# Fitting a minibinder to an Rrf2 family regulator

A lone phenylalanine is the only aromatic residue at this site on an Rrf2 family transcriptional regulator from Bacteroidota. It sits on a strand, in a surface shared with helices and with loops that carry lysine and arginine.

Target sequence: MSRIKDNMLSKSCQYAIRILMFICSKSKQVERVRLLEISHAIASPPAFTSKILQQLVAAKLICSQKGANGGFKIAEVDCSQITLGQIIETIEGKSLTANCFLGLSQCSDNNPCPVHHLYYPIKSELNSTLMNINLNEILSDPKLININLKT

Starting binder sequence: SEIKEELEEQLEAVETLIDQYEEELKNSGGDDEEIKEMIAYLKKQKKEIKEIMKALGIDTSKFDDD

Here is the predicted structure of the unmutated complex.
Amino acid sequence: MSRIKDNMLSKSCQYAIRILMFICSKSKQVERVRLLEISHAIASPPAFTSKILQQLVAAKLICSQKGANGGFKIAEVDCSQITLGQIIETIEGKSLTANCFLGLSQCSDNNPCPVHHLYYPIKSELNSTLMNINLNEILSDPKLININLKT
Amino acid sequence: SEIKEELEEQLEAVETLIDQYEEELKNSGGDDEEIKEMIAYLKKQKKEIKEIMKALGIDTSKFDDD
């Protein structure tokens, strides 16, 4: 298995975002969504889906309720209060752009790597965008005819 | 306390998952070994969380099975 990451986000974070998008997309029709609905919608095995749901509850991004009307829902009042940047920081433990572009642990404004000043405006714009776009805005885009959350 | 709330939320999530796997097991005729394994795993998690809560003096009676 390659040690080089193929994606900007960990697999757990990718699936966390897909799960949260699905839950948000259903919030007008149902109060809570069930494990197998989520598993089917994102084409993920129930066992892996269950693991991510537990992480999302622990992160206080969703809450759960047992019983006949039970399932999972967004912990906040609505999806307009949850941004992609917040999900990423919560699941990854740091912002998407926290690391130096070259991976140097001592890289900073006062001790820059060779590409630090070239990268800094790009990562600043990326971080600003991720922190300002919420799930409701994403799902309300009129160009979004179908919600594609499957692999 | 904050730790009490966190443990209660985790236990509720585990119970929610157990409920939904048990429903699926019943719908499959009680014969899905993967579902049975997941239920057993979640029940072990439930027991572990309850033991942590008891060690911290947190009441677990609303989560007890008879």

The 66-residue binder lays its first helix across that phenylalanine, target Phe72, while its second helix approaches target Ala47 and Gln54. All structures and outcomes here are computed, not measured, with each effect coming from a comparison of modelled interfaces. Every round makes substitutions in the reference, the best binder so far.

## Round 1: L42F

What does L42F, in the binder's second helix, do?

Prediction: Predicted affinity rises sharply. Leu42 only grazes target Gln54, whereas Phe42 lies against both Ser50 and Gln54 on that target helix. Binder Tyr41 also reaches target Lys51, although Leu17 and Gln20 lose some packing. The broad ring probably covers surface that leucine cannot. This variant becomes the reference.

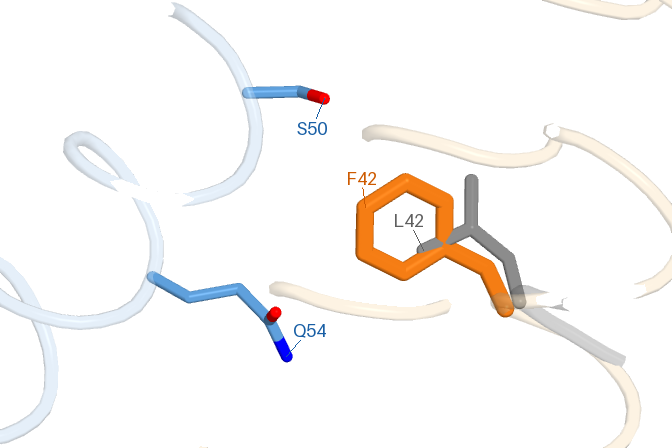
L42F beside target Ser50 and Gln54, with the old side chain gray, the new one orange and target residues blue. Dashes in these pictures mark polar contacts in a single prediction; the text counts only contacts that most of the models share.

## Round 2: L17I and D19Q

How does the first helix respond to L17I with D19Q?

Prediction: The variant is predicted to bind worse and is set aside. Leu17 touches target Leu35, Ser50 and Phe72, but Ile17 retains only Phe72. Gln19 keeps Asp19's hydrogen bond to the target Gly67 backbone, while its packing shifts from Lys66 to Gly67. Poorer hydrophobic fit or the lost negative charge could be responsible.

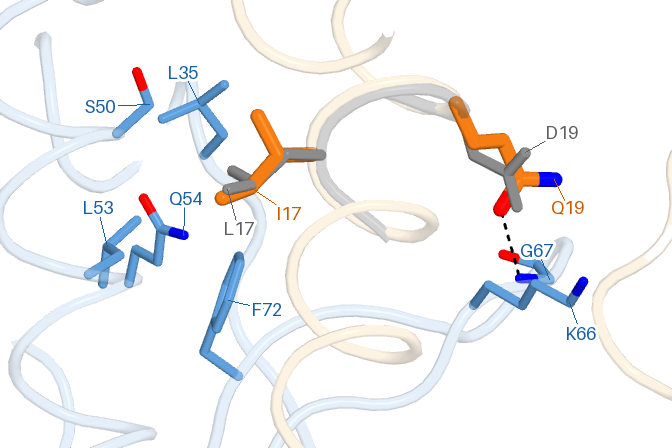
L17I and D19Q with target residues including Leu35, Ser50, Lys66, Gly67 and Phe72.

## Round 3: F42Q

What follows when F42Q swaps the ring for an amide?

Prediction: Predicted affinity is lower, so Phe42 stays. Gln42 forms a hydrogen bond with target Gln54 but gives up the ring's packing, and binder Tyr41 leaves target Lys51. The polar contact apparently cannot replace that surface coverage.

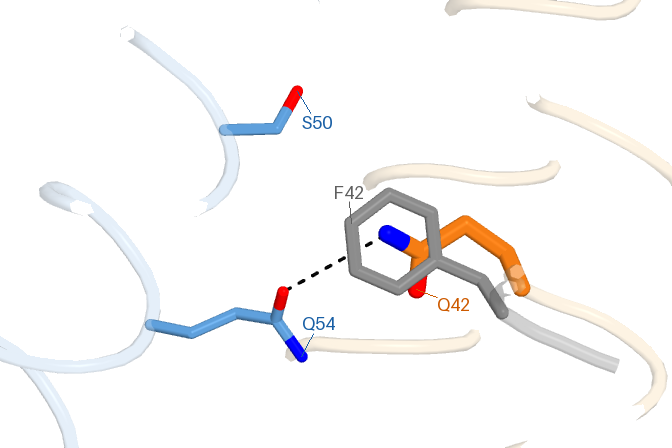
F42Q next to target Ser50 and Gln54.

## Round 4: E15Q

How does E15Q, which removes a charge from the first helix, fare?

Prediction: It is a poorer predicted binder, and Glu15 remains. Gln15 rests against target Lys66, which Glu15 only brushes in this reference, so the contacts do not explain the decline. Lost attraction to the positive lysine is one possibility.

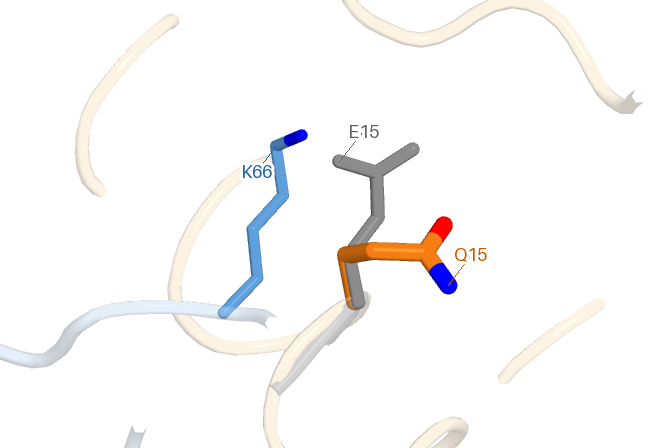
E15Q alongside target Lys66.

## Round 5: E12S and Q20N

What happens when E12S and Q20N shorten side chains on the first helix?

Prediction: The pair underperforms in silico and is dropped. Glu12's hydrogen bond to the target Lys66 backbone gives way to bonds from Ser12 to target Ser64. Asn20 preserves Gln20's contact with target Arg34 and its bond to the Leu35 backbone, adding some packing there. Binder Glu6 loses target Lys60. Nothing here singles out either substitution.

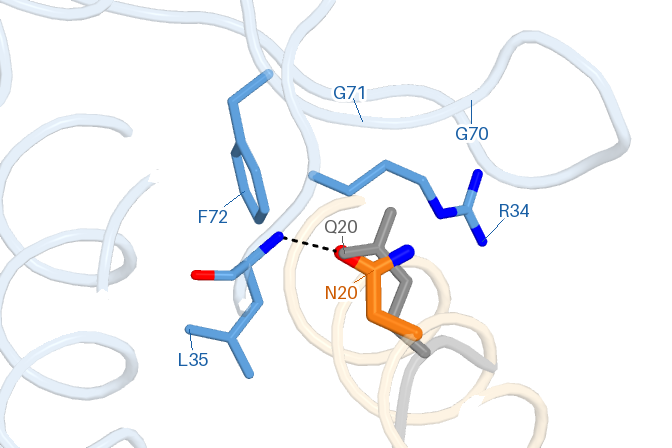
Q20N near target Arg34, Leu35 and Phe72.

## Round 6: T16N and E23Q

What is the effect of T16N together with E23Q?

Prediction: Predicted affinity falls steeply, and the reference stands. Thr16 nestles among target Ser64, Gln65, Gly71 and Phe72, hydrogen bonding to the backbone of Gln65 and Lys66. Glu23 forms a salt bridge with target Arg34. The variant has no reliable modelled placement, and disturbing either site could account for that.

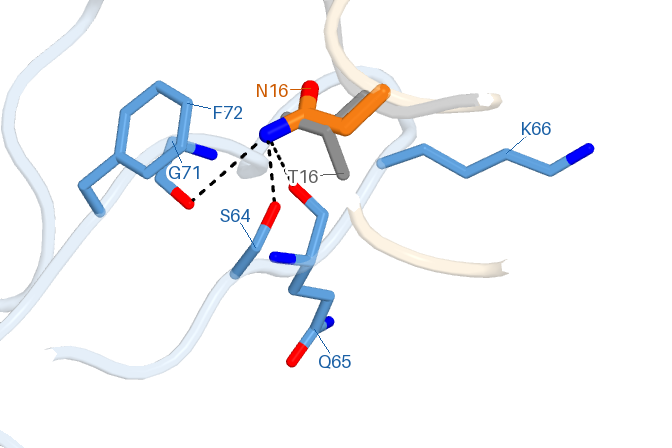
T16N among target Ser64, Gln65, Lys66, Gly71 and Phe72.

## Round 7: Q45G

What does Q45G do in the second helix?

Prediction: The variant is predicted to bind far worse, so Gln45 is kept. Its hydrogen bond to target Gln54 is unavailable to glycine, and the modelled complex becomes uncertain. Glycine also tends to loosen helices, so the cost may involve the binder's fold as well.

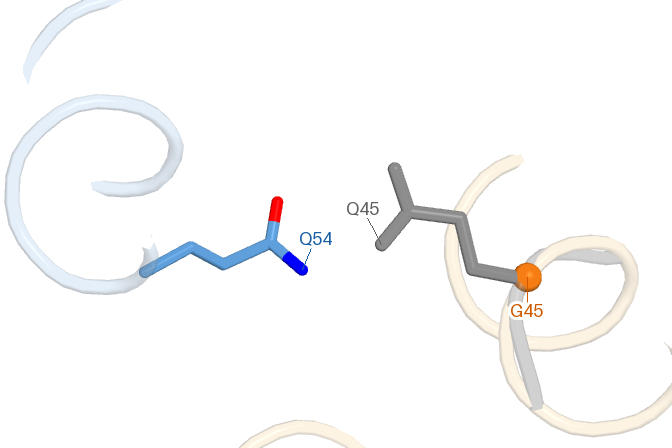
Q45G near target Gln54, with the variant overlaid on the reference's pose.

## Round 8: F42S

How does a small polar side chain, introduced by F42S, compare?

Prediction: It is a much poorer predicted binder, and Phe42 again stays. Ser42 makes no lasting contact where the ring covered target Ser50 and Gln54. Binder Tyr21 also loses packing against Ser50, and Tyr41 against target Lys51. Taken with leucine and glutamine, this suggests that position 42 benefits from reach and a broad nonpolar face.

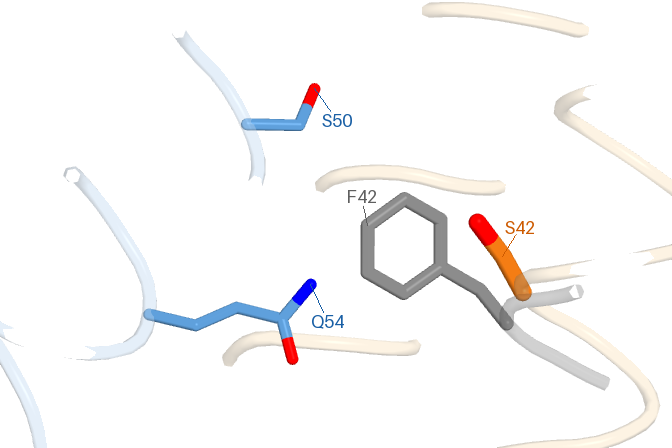
F42S opposite target Ser50 and Gln54.

## Round 9: A13P

What comes of placing proline in the first helix with A13P?

Prediction: Predicted affinity is about the same, and the reference keeps Ala13. Pro13 still touches target Val57, but alanine's backbone hydrogen bond to target Ser64 disappears. That bond seems dispensable here. Proline usually strains a helix, and the contacts do not show why it is tolerated.

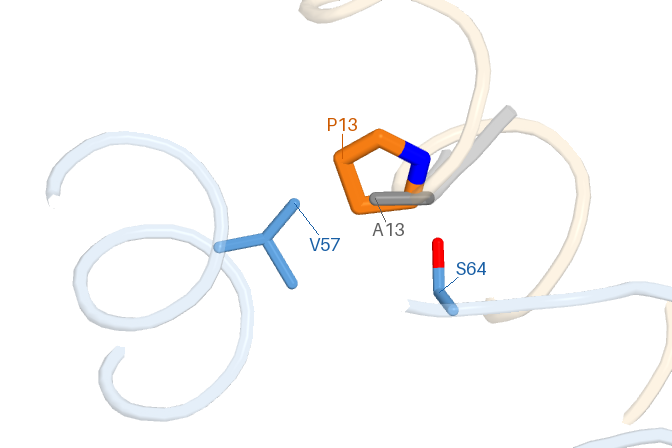
A13P beside target Val57 and Ser64.

## Round 10: T16H

What does T16H do as a single substitution?

Prediction: The variant underperforms badly in silico and is discarded. No dependable bound arrangement emerges for His16. Threonine fits between the target's Ser64–Lys66 stretch and Phe72 while bonding to the backbone, and an imidazole ring is probably ill-shaped for that niche. The same could hold for asparagine in round 6.

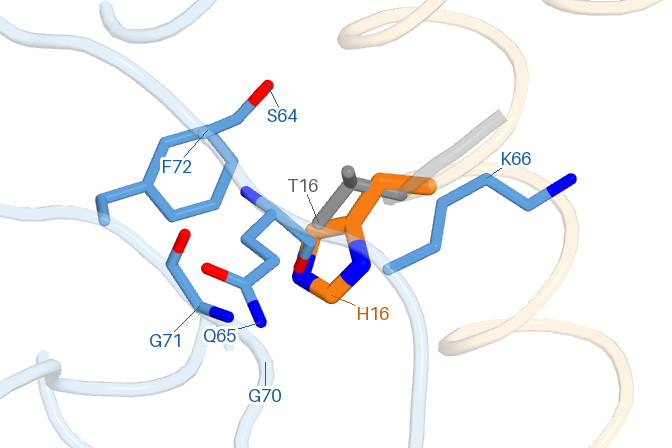
T16H surrounded by target Ser64, Gln65, Lys66, Gly71 and Phe72.

## Round 11: E24N

How does E24N, farther along the first helix, change things?

Prediction: Predicted affinity is much lower, so Glu24 stays. It leans against target Leu36, and with Asn24 the binder's placement becomes uncertain. That modest contact hardly explains so large an effect. Asparagine's shorter reach, missing charge or weaker preference for helices may contribute.

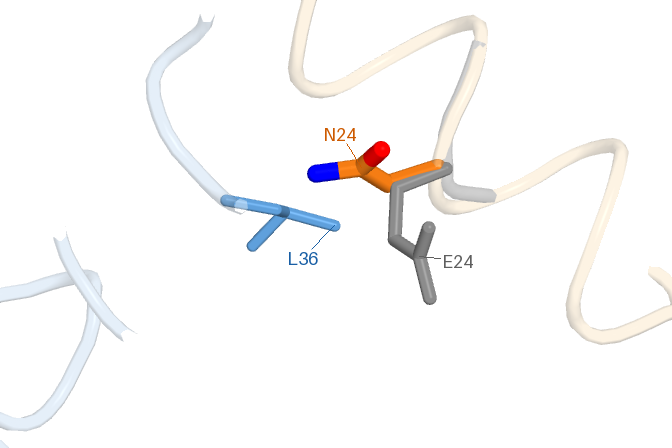
E24N near target Leu36, with the variant superimposed on the reference's pose.

## Round 12: L17R

What happens when L17R introduces a positive charge?

Prediction: The variant is predicted to bind much worse and is not kept. Leu17 occupies a largely nonpolar patch formed by target Leu35, Ser50 and Phe72, and Arg17 yields no trustworthy complex. A long, charged side chain would probably be costly to bury there.

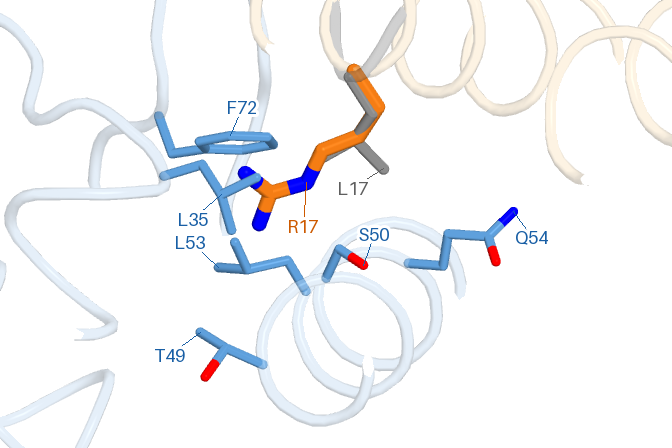
L17R overlaid on the reference's pose, near target Leu35, Ser50 and Phe72.

## Round 13: E6Y and Y21W

How do the aromatic substitutions E6Y and Y21W fare together?

Prediction: The pair outperforms the reference in silico and replaces it. Position 6 trades contact with target Lys60 for Ala58, which binder Gln10 now also touches and hydrogen bonds through the target backbone. Trp21 keeps Tyr21's contacts with target Leu35, Pro46 and Ser50, including the Ser50 hydrogen bond. It adds Ala47 but loses the bond to the Pro46 backbone. Wider coverage plausibly helps, though neither substitution can be credited alone.

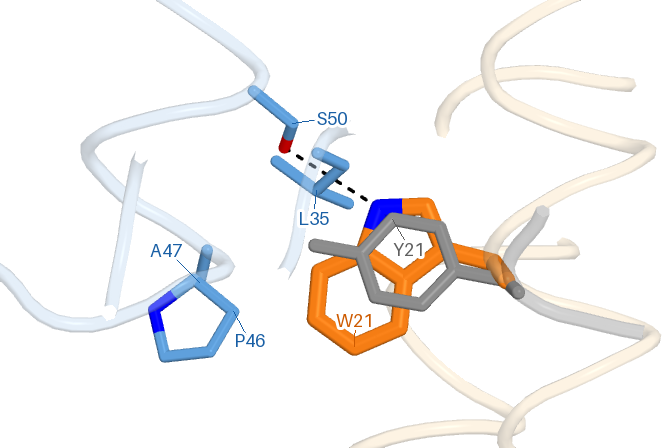
Y21W against target Leu35, Pro46, Ala47 and Ser50.

## Round 14: L17M

What does L17M, a swap between nonpolar side chains, do?

Prediction: Predicted affinity drops sharply, and Leu17 is retained. Met17 keeps leucine's contacts with target Ser50 and Phe72 and adds Leu53, while binder Gln10 loses its bond to the target Ala58 backbone. These changes do not readily explain the size of the drop. Alongside isoleucine and arginine, the result suggests that leucine's particular shape matters.

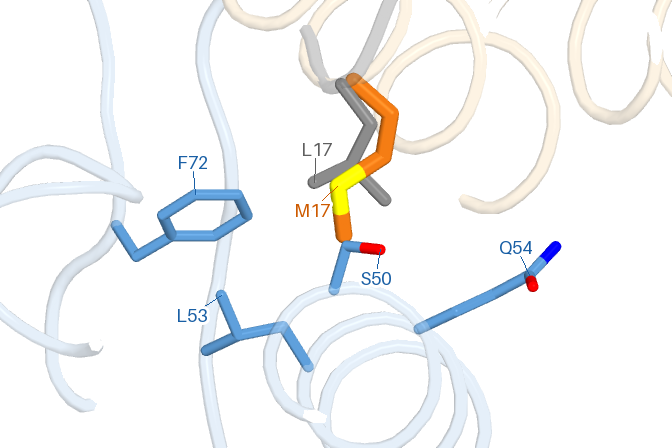
L17M among target Ser50, Leu53, Gln54 and Phe72.

## Round 15: E15K

What follows from reversing a charge with E15K?

Prediction: Predicted affinity falls, so Glu15 stays. In this reference it forms a salt bridge with target Lys66. Lys15 still touches that residue but sets like charges together, and binder Thr16 loses contact with target Gly71. Both glutamine and lysine at position 15 point to a preference for negative charge.

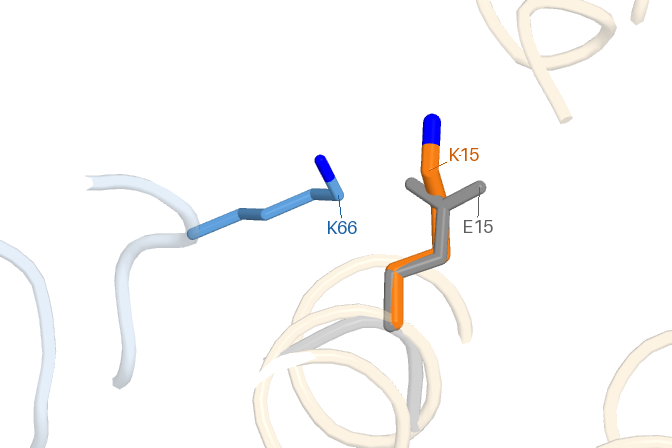
E15K next to target Lys66.

## Round 16: Q10K and V14T

How does the first helix take Q10K with V14T?

Prediction: The variant performs about equally in silico, and the reference is unchanged. Lys10 touches target Gln54 and Ala58 but lacks Gln10's bond to the Ala58 backbone. Thr14 hydrogen bonds to target Gln54, which Val14 only skims. The salt bridge with target Lys60 passes from binder Glu9 to Glu5, and Glu12 loses its hold on target Gln65 and Lys66. Gains and losses may cancel.

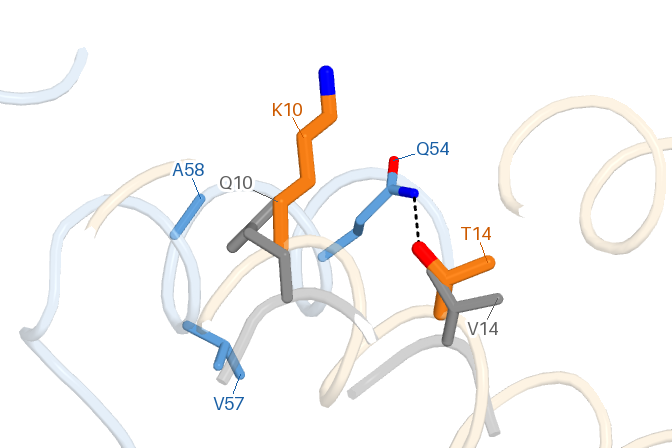
Q10K and V14T near target Gln54, Val57 and Ala58.

## Round 17: Q10K and E12H

What happens when Q10K is paired with E12H?

Prediction: This is a far poorer predicted binder, and it is dropped. Lys10 leaves target Ala58 for Gln54. His12 gives up Glu12's contacts with target Gln65 and Lys66, making a backbone hydrogen bond to Ser64 instead. Binder Thr16 loses both its bond to the Lys66 backbone and its contact with target Gly71. Comparison with round 16 casts suspicion on His12, but that variant also carried Thr14, so the cause is not isolated.

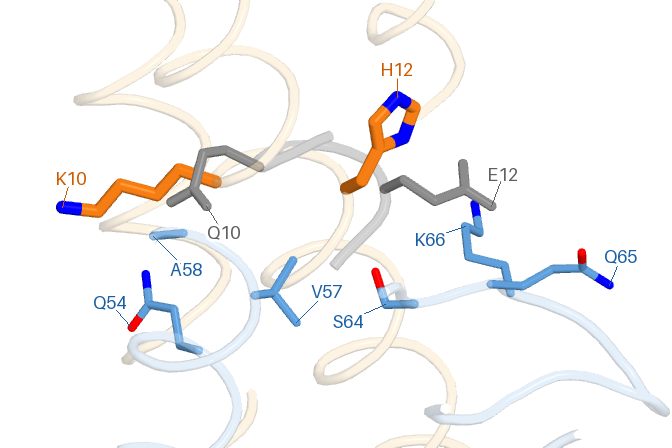
Q10K and E12H with target Gln54, Val57, Ala58, Ser64, Gln65 and Lys66.

## Round 18: E12Q

What does E12Q do on its own?

Prediction: Predicted affinity holds roughly steady, and Glu12 remains. Gln12 rests against target Ser64 in place of Gln65 and lacks the bond to the Lys66 backbone, while binder Thr16 loses target Gly71. Neither the charge at position 12 nor that hydrogen bond seems essential.

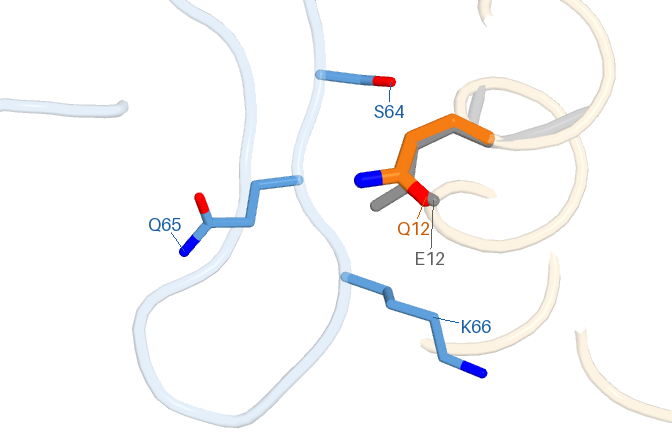
E12Q beside target Ser64, Gln65 and Lys66.

## The resulting design

The best design is the reference from round 13, carrying L42F, E6Y and Y21W. It is predicted to bind far better than the starting binder, and its interface is modelled with confidence.

Final binder sequence: SEIKEYLEEQLEAVETLIDQWEEELKNSGGDDEEIKEMIAYFKKQKKEIKEIMKALGIDTSKFDDD

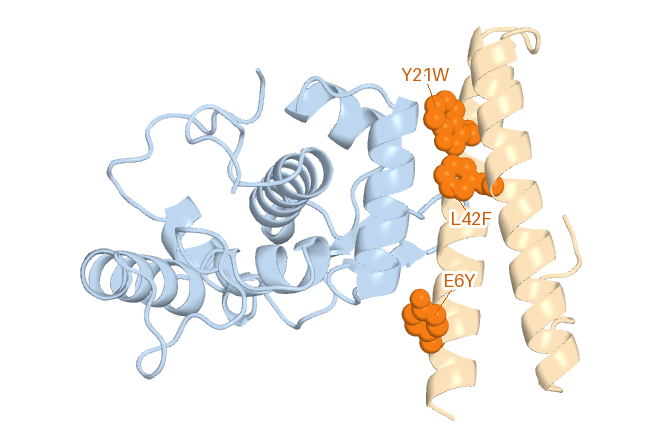
The final complex, with the target pale blue, the binder pale orange and the side chains that differ from the start shown as orange spheres.

## What this target wants

Around target Phe72, the predictions favor close fit: threonine at binder position 16, where it can bond to the target backbone, and leucine at 17. Histidine at 16 and arginine or methionine at 17 bring large predicted losses.

Along the target helix bearing Ser50, they favor broad rings. Phenylalanine at binder position 42 has the clearest support, ahead of leucine, glutamine and serine. Tryptophan at 21 and tyrosine at 6 are supported only as a pair.

Among the binder's polar residues, the predictions favor glutamate at 15 facing target Lys66, glutamate over asparagine at 24 beside target Leu36, and glutamine over glycine at 45 opposite target Gln54. Binder Glu23 pairs with target Arg34, but its contribution is never isolated. Position 12 accepts glutamine and position 13 accepts proline, without predicted gain.

Overall, the predictions argue against reshaping the side chains over Phe72, shrinking the ring at 42 or removing the negative charge at 15. An added contact or hydrogen bond does not by itself promise higher predicted affinity.